User: A lone phenylalanine sits among aspartates and glutamates at this site on a tetratricopeptide repeat protein from Clostridiaceae. What does a 71-residue minibinder need to fit there?

The target sequence: MSIKKSIDDLGKLFGKTVLENDKNIDAEKIGSTDLFKIILNKLFHEGNYDKAEDLIFEELEKNDSPEVYEIAMEFYNALLQKSDEELNESNFSREEIYQGLDDIKKFETN

The starting binder: SRELQLEVSELLRKANYAIRQLKKNNPSAAELVARYKEVLAELREAAERGEDLEEQRRLAEELVRDVQAAN

This is the structural model for those sequences.
Amino acid sequence: MSIKKSIDDLGKLFGKTVLENDKNIDAEKIGSTDLFKIILNKLFHEGNYDKAEDLIFEELEKNDSPEVYEIAMEFYNALLQKSDEELNESNFSREEIYQGLDDIKKFETN
Amino acid sequence: SRELQLEVSELLRKANYAIRQLKKNNPSAAELVARYKEVLAELREAAERGEDLEEQRRLAEELVRDVQAAN
């Protein structure tokens, strides 16, 4: 089943075990969030961080959930591990990471 | 200057949000994205060197106005 594999791949997407506990929860909540994760994984590994960021904010505005917020946080954390040179090659910058982290604060619930 | 840096950052946050909304309705927003990225990079460089941030404020204000006019 490609959906379960996509959930497992998201755990590997950013080089962290960020979704290990979510694996048990996500298996019962399969839906549009799984498609979001699949597309985000593709964009991140292609180095298309601008479109990945656009997708994240679109999903946050559409589905203001803790799951999407955690994925957004892990996206920016993964980018923090990259060098300035790697980011610049993808038309992204460290400043954009910090701005993005600040921008998503309003979605942190309550 | 710390107050000015925070002011410029807030202007850029407002611009970035508006650019994302514009992209949904107008895929030719790429030039506005490039301007946003440039001012953000210049803000970092100027702030690191302790330089005056008035130019960055002017550019950020202009960006906000141009994005709002494009919506």
């Amino acid at each position: 089943m490609s959906i379960k594999k996509s959930i497992d791949d998201l755990g590997k997407l950013f080089g962290k075990t960020v979704l290990e506990n979510d694996k048990n929860i996500d298996a019962e909540k399969i839906g549009s969030t799984d498609l979001f994760k699949i597309i985000l994984n593709k964009l991140f590994h292609e180095g298309n961080y601008d479109k990945a960021e656009d997708l994240i904010f679109e999903e946050l505005e559409k589905n203001d959930s803790p799951e999407v917020y955690e994925i957004a946080m892990e996206f920016y954390n993964a980018l923090l591990q990259k060098s300035d040179e790697e980011l610049n090659e993808s038309n992204f910058s460290r400043e954009e990471i910090y701005q993005g982290l600040d921008d998503i604060k309003k979605f942190e619930t309550n | 200057s710390r107050e000015l840096q925070l002011e410029v950052s807030e202007l850029l946050r407002k611009a970035n949000y508006a650019i994302r909304q514009l992209k949904k309705n107008n895929p030719s927003a790429a030039e506005l994205v490039a301007r946003y990225k440039e001012v953000l990079a210049e803000l970092r460089e100027a702030a690191e060197r302790g330089e005056d941030l008035e130019e960055q404020r002017r550019l950020a204000e202009e960006l906000v106005r141009d994005v709002q006019a494009a919506n």

Model: That phenylalanine is the target's F57, and the binder's R20 rests against it. The binder faces this largely helical, acidic surface with helices 1 and 2, which supply several arginines and lysines. All structures and outcomes here come from computation, not experiment. Each variant is compared with the baseline, meaning the best design so far.

User: In binder helix 1, R13 forms a salt bridge with the target's D102. Is predicted binding tighter or looser after R13G?

Model: Tighter, in the prediction, so this becomes the baseline. G13 only grazes the target's Q99 and D103. The binder's N16 and R20 lose their bonds to D103, but its S9 gains hydrogen bonds to Q99, and R20 settles against the target's D54. Removing a long side chain probably lets the helix seat more comfortably.

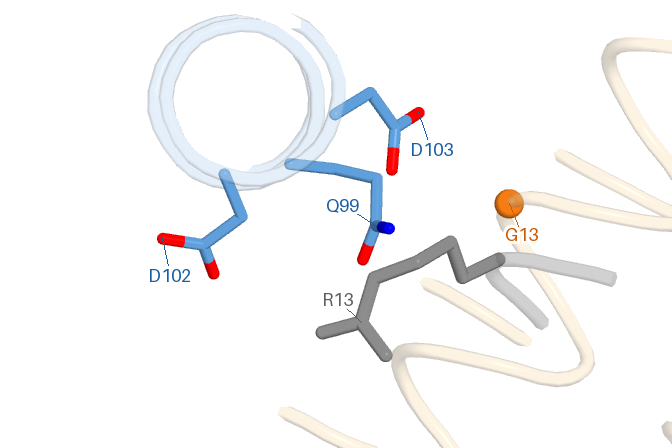
R13G is shown with the old side chain in gray, the new residue in orange and target residues Q99, D102 and D103 in blue. Throughout, dashed lines are the polar contacts of just the one model drawn; a bond that most other predictions lack is treated as absent in the text.

User: K37, in binder helix 2, makes salt bridges with the target's D50 and E96, lies against E96 and hydrogen-bonds to the backbone of N91 in a target loop. Is K37H tolerated without loss of predicted affinity?

Model: No, much of the predicted affinity is lost, and the binder cannot be placed reliably. Histidine is shorter and mostly neutral, so it probably cannot serve both carboxylates.

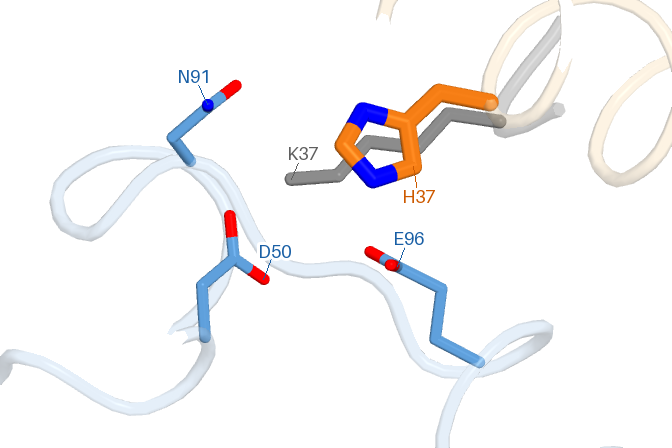
K37H is overlaid on the baseline pose near target residues D50, N91 and E96.

User: L12, in binder helix 1, just brushes the target's Q99. If we swap in L12F, does the modelled binder hold on any differently?

Model: Yes, it is predicted to lose hold badly, with no dependable binding arrangement. So light a contact explains little, though the ring may be too bulky here.

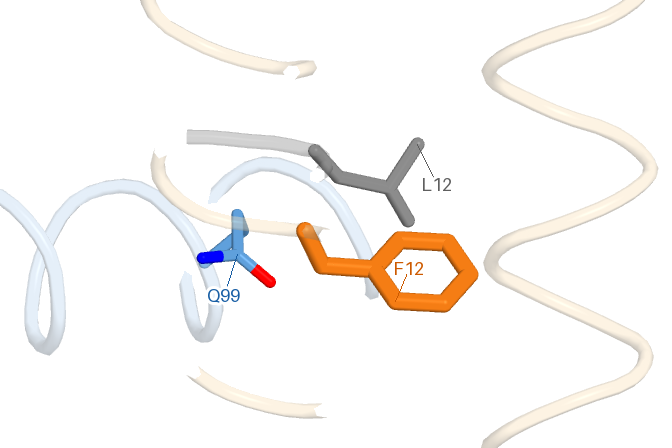
L12F is shown beside the target's Q99.

User: The binder's R20 rests on the target's D54 and F57, while L40, in binder helix 2, nestles against the target's E95, E96 and Q99. Do R20V and L40Y together compromise predicted recognition?

Model: Yes, predicted recognition is severely compromised, and the complex is too uncertain to read contacts from. Valine gives up reach and charge while tyrosine adds bulk, but this pair alone cannot separate their effects.

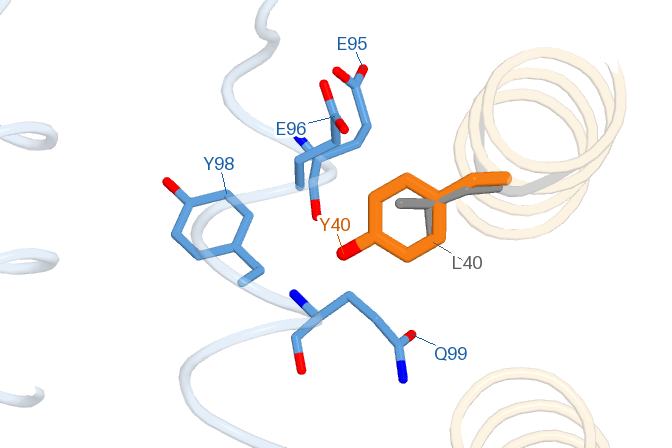
L40Y is overlaid on the baseline pose near target residues E95, E96, Y98 and Q99.

User: Take R20V alone, replacing that arginine over the target's D54 and F57. Tighter or looser in the prediction?

Model: Far looser, as computed, with no settled placement, so this change is damaging even without L40Y. Valine probably cannot span those two residues, and it offers no positive charge to their acidic surroundings.

User: And is R20L, at the same contact with the target's D54 and F57, tolerated without loss of computed affinity?

Model: No, computed affinity falls sharply, and the binder's position becomes unclear. Leucine could suit an aromatic ring, but F57 is surrounded by acids. Arginine probably fits because it combines a long packing surface with a charged tip.

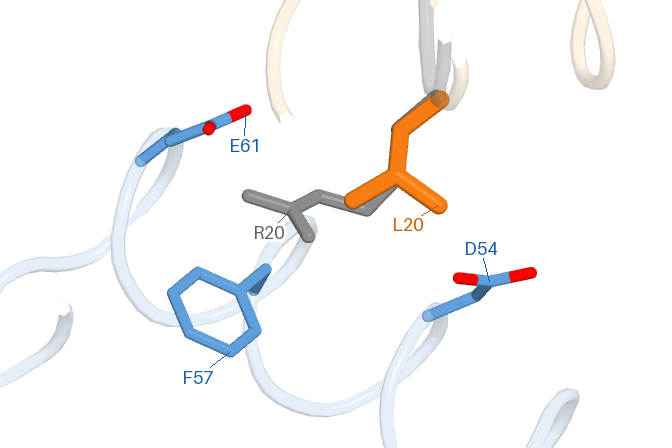
R20L is overlaid on the baseline pose near target residues D54, F57 and E61.

User: Back at the binder's K37, which links the target's D50, E96 and N91, does swapping in K37E alter the expected hold?

Model: Yes, the expected hold is far weaker, and no trustworthy arrangement emerges. Glutamate would put a negative charge between two others. Together with K37H, this suggests that the spot needs a positive charge.

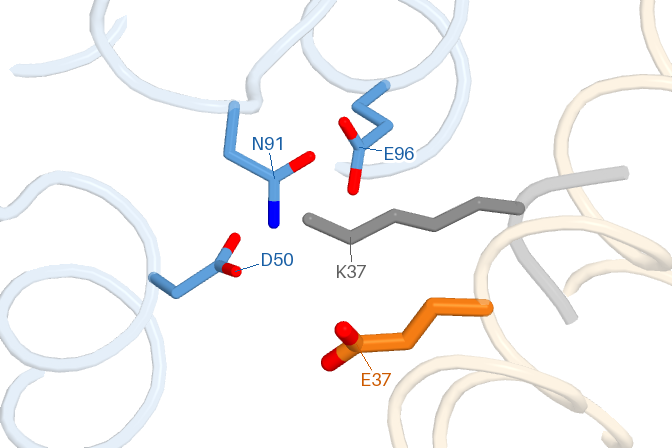
K37E is overlaid on the baseline pose beside the target's D50, N91 and E96.

User: How does the single R20V variant, at the target's D54 and F57, compare with R20L in predicted recognition?

Model: Both leave predicted recognition far below the baseline, and neither yields reliable contacts. Valine also suits helices poorly, but leucine suits them well, so the shared loss of length and charge is the likelier cause.

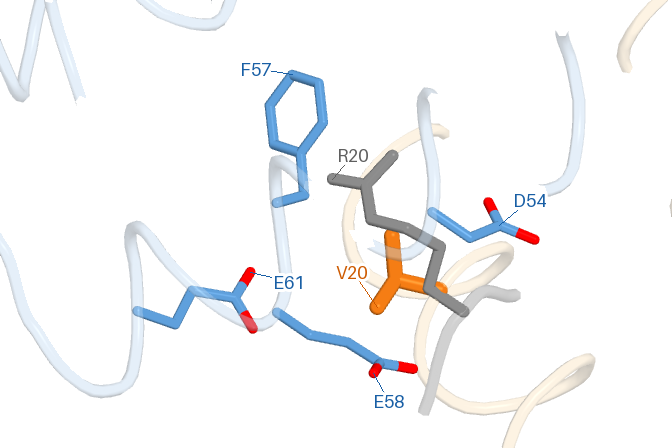
R20V is overlaid on the baseline pose near target residues D54, F57, E58 and E61.

User: E31, early in binder helix 2, has no lasting contact with the target. Tighter or looser modelled binding after E31P?

Model: Much tighter, as modelled, and E31P joins R13G in the baseline. P31 makes no lasting contact either, so the contacts do not explain the gain. Proline may stiffen the start of the helix, or shedding a negative charge may help near an acidic target.

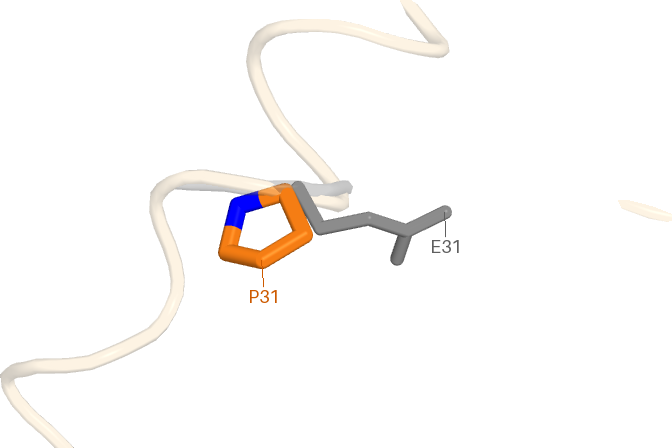
E31P is shown with no target residue close enough to draw.

User: The binder's G13 lightly touches the target's Q99 and D103. Is G13N tolerated without loss of expected affinity?

Model: No, expected affinity drops steeply. N13 does press against D103, but an added contact need not help. Its side chain may hold the helix away from the target, as arginine may do in the starting design.

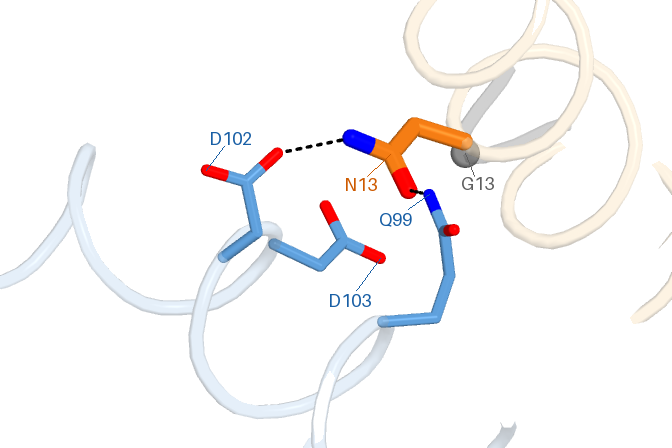
G13N is shown with target residues Q99, D102 and D103.

User: If we swap in G13Y at that same light contact, does the modelled binder hold on differently?

Model: Yes, its modelled hold is far poorer, and its placement is uncertain. Arginine, asparagine and tyrosine all trail glycine, which suggests there is very little room here.

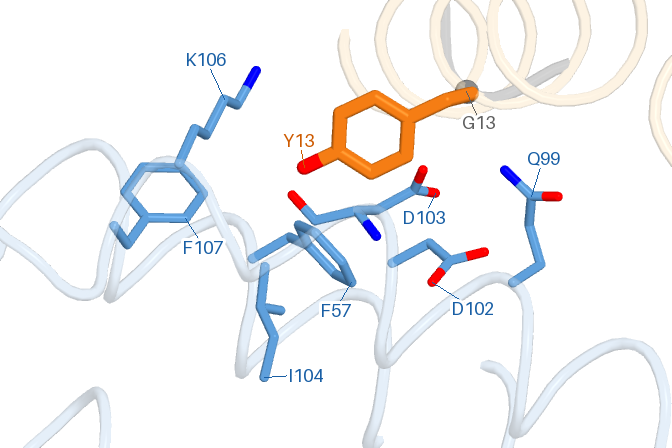
G13Y is overlaid on the baseline pose among target residues including F57, Q99, D103 and F107.

User: R44, in binder helix 2, leans on the target's E95 and forms a salt bridge with it. Does R44E compromise computed recognition?

Model: Yes, computed recognition suffers greatly, leaving no well-defined complex. Reversing the charge probably turns attraction to E95 into repulsion.

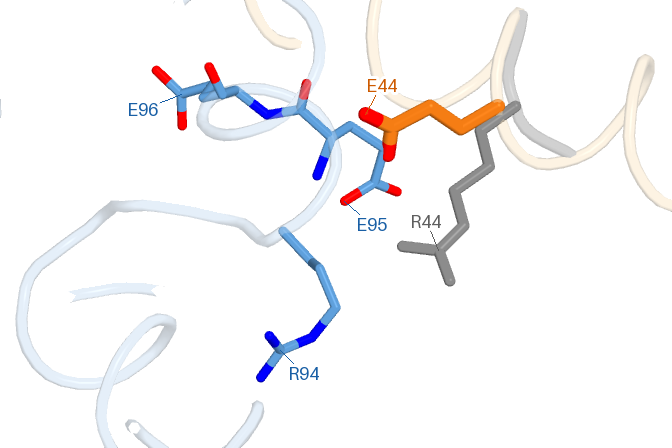
R44E is overlaid on the baseline pose beside the target's R94, E95 and E96.

User: K23, in binder helix 1, pairs its charge with the target's D54. Tighter or looser predicted binding after K23H?

Model: Far looser, by prediction, and where the binder sits is unresolved. Histidine likely lacks both the reach and the steady charge for that salt bridge.

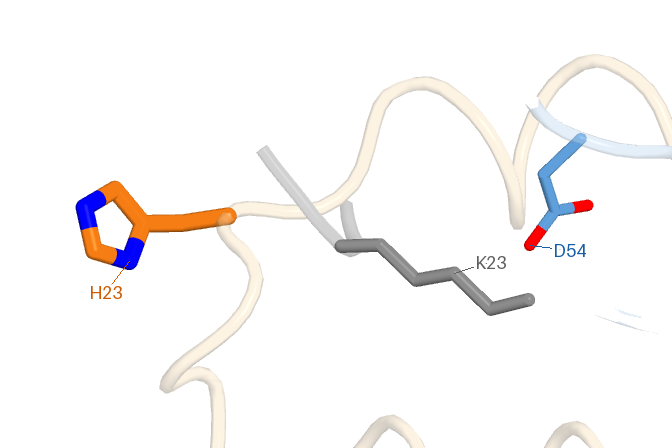
K23H is overlaid on the baseline pose beside the target's D54.

User: S9, in binder helix 1, hydrogen-bonds to the target's Q99 through both backbone and side chain. Is S9L tolerated without loss of modelled affinity?

Model: No, the modelled loss is large, and no clear binding geometry remains. Leucine has no hydroxyl for the side-chain bond, and its bulk may also push the backbone away from Q99.

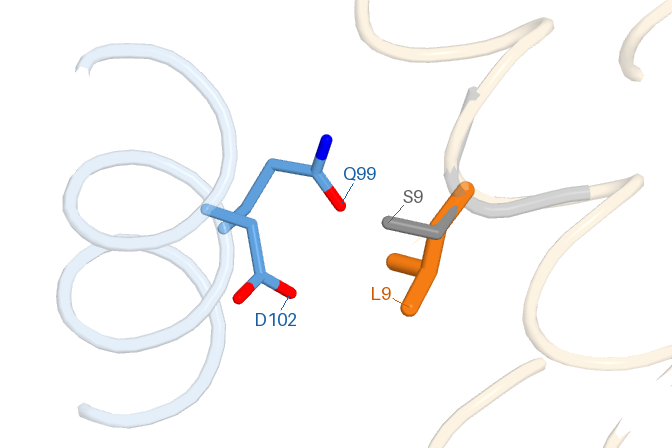
S9L is overlaid on the baseline pose near target residues Q99 and D102.

User: S9N changes that same partner of Q99, and Y36F changes a binder helix 2 residue that skims the target's E96 and Q99. With both swapped in, is the predicted hold any different?

Model: Yes, the predicted hold weakens greatly, and the contacts cannot be trusted. Asparagine can hydrogen-bond but may be too large, as leucine seems to be. Losing the hydroxyl of Y36 could also matter, so neither change can be singled out.

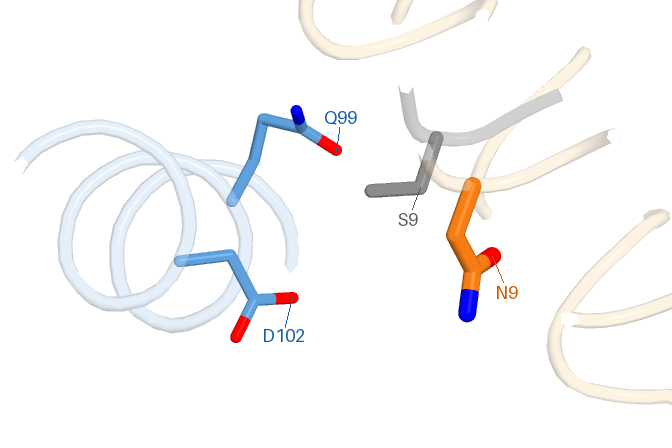
S9N is overlaid on the baseline pose beside the target's Q99 and D102.

User: The binder's L40 fits against the target's E95, E96 and Q99. Does L40I compromise modelled recognition?

Model: Yes, modelled recognition is badly compromised, with no reliable fit. Isoleucine matches leucine in size but branches closer to the backbone, so the shape of this side chain appears to matter.

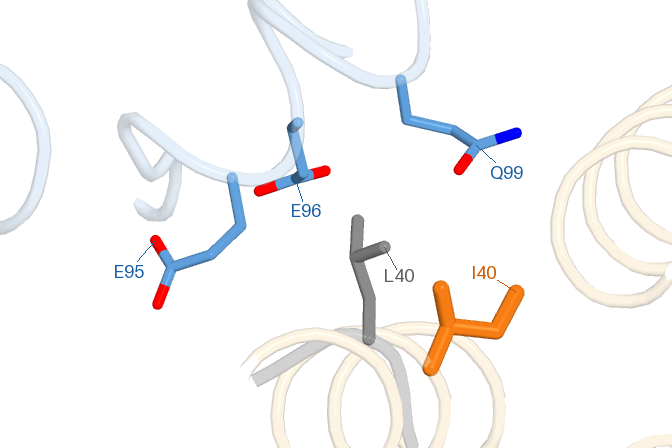
L40I is overlaid on the baseline pose near target residues E95, E96 and Q99.

User: Q21, in binder helix 1, only just reaches the target's E61. Tighter or looser computed binding after Q21K?

Model: Neither, really. Computed binding is about the same, and the baseline keeps Q21. K21 does form a salt bridge with E61, but the cost of drawing both charges away from water may cancel the benefit.

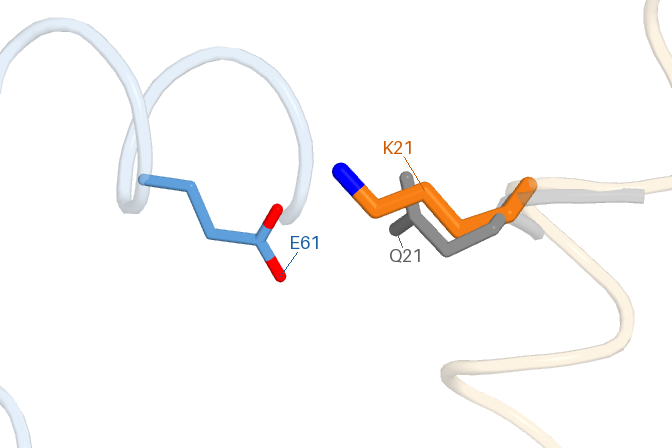
Q21K is shown beside the target's E61.

User: Returning to the salt bridge between the binder's K23 and the target's D54, is K23R tolerated without loss of predicted affinity?

Model: No, predicted affinity is much lower. R23 still bridges to D54, so the contacts leave this unexplained. Since histidine also fares poorly, lysine's slender shape may matter alongside its charge.

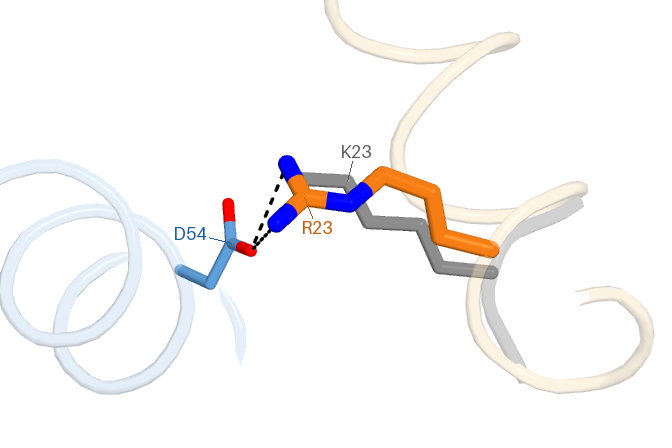
K23R is shown beside the target's D54.

User: Y17, in binder helix 1, lies against the target's E61, while L43, in binder helix 2, has no consistent target contact. If we swap in Y17K and L43Y, does the expected hold differ?

Model: Yes, the binder is expected to hold on better, and both changes enter the baseline. K17 merely grazes E61, Y43 brushes the target's Q99, and the binder's R44 gains a salt bridge with the target's D102. Added positive charge or a small shift of helix 2 might be responsible, but neither change is isolated.

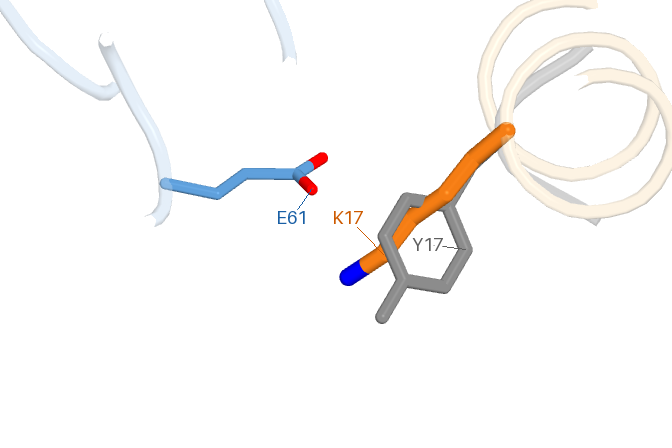
Y17K is shown beside the target's E61.

User: The binder's L12 makes glancing contact with the target's Q99. Does L12R compromise predicted recognition?

Model: Yes, predicted recognition is far worse. R12 scarcely reaches the target's Q99 and D102. The binder's N16 gains contacts with the target's Q99 and D103, and its K17 bridges to the target's E61. However, the binder's S9 loses its hydrogen bonds to Q99, and its R20 lifts off the target's D54. As with phenylalanine, a larger residue may disturb how helix 1 sits.

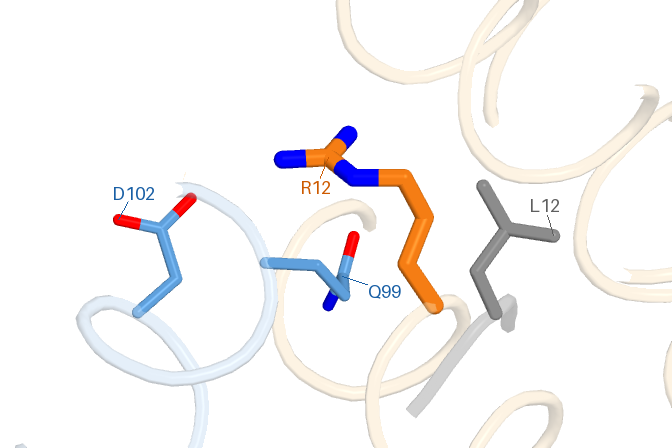
L12R is shown with target residues Q99 and D102.

User: Which design comes out best overall?

Model: The one carrying R13G, Y17K, E31P and L43Y. It is predicted to bind far better than the start, and its interface is modelled with confidence.

Its sequence: SRELQLEVSELLGKANKAIRQLKKNNPSAAPLVARYKEVLAEYREAAERGEDLEEQRRLAEELVRDVQAAN

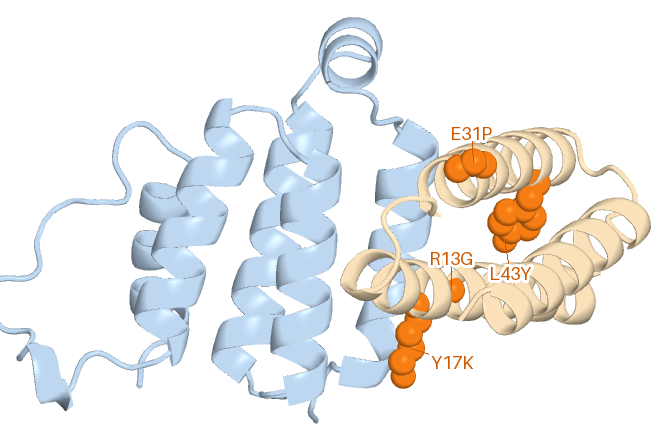
The whole final complex shows the target in pale blue, the binder in pale orange and the side chains that differ from the start as orange spheres.

User: What does this target want from a binder?

Model: The predictions favor well-placed positive side chains along both helices. On binder helix 1, they favor arginine at 20, lying across the target's D54 and F57 and bridging to its E61, and lysine at 23, paired with D54. The binder's K24 also rests on the target's E58, though no variant tests it.

On binder helix 2, they favor lysine at 37 for the target's D50, E96 and N91 backbone, and leucine at 40 against its E95, E96 and Q99. Arginine at 44 lies along the target's E95 and Y98, bonds to the Y98 backbone and bridges to D102.

They also favor small residues facing the target's Q99 to D103 stretch, namely glycine at binder position 13 and a hydrogen-bonding serine at 9. Proline at 31 helps from outside the interface, while lysine at 17 and tyrosine at 43 are supported only as a pair.

In the binder, the predictions argue against acids at 37 or 44, shorter hydrophobic residues at 20, histidine at 23 or 37, and extra bulk at 9, 12 or 13. They also disfavor the close substitutes K23R and L40I, so matching charge or size alone appears not to be enough.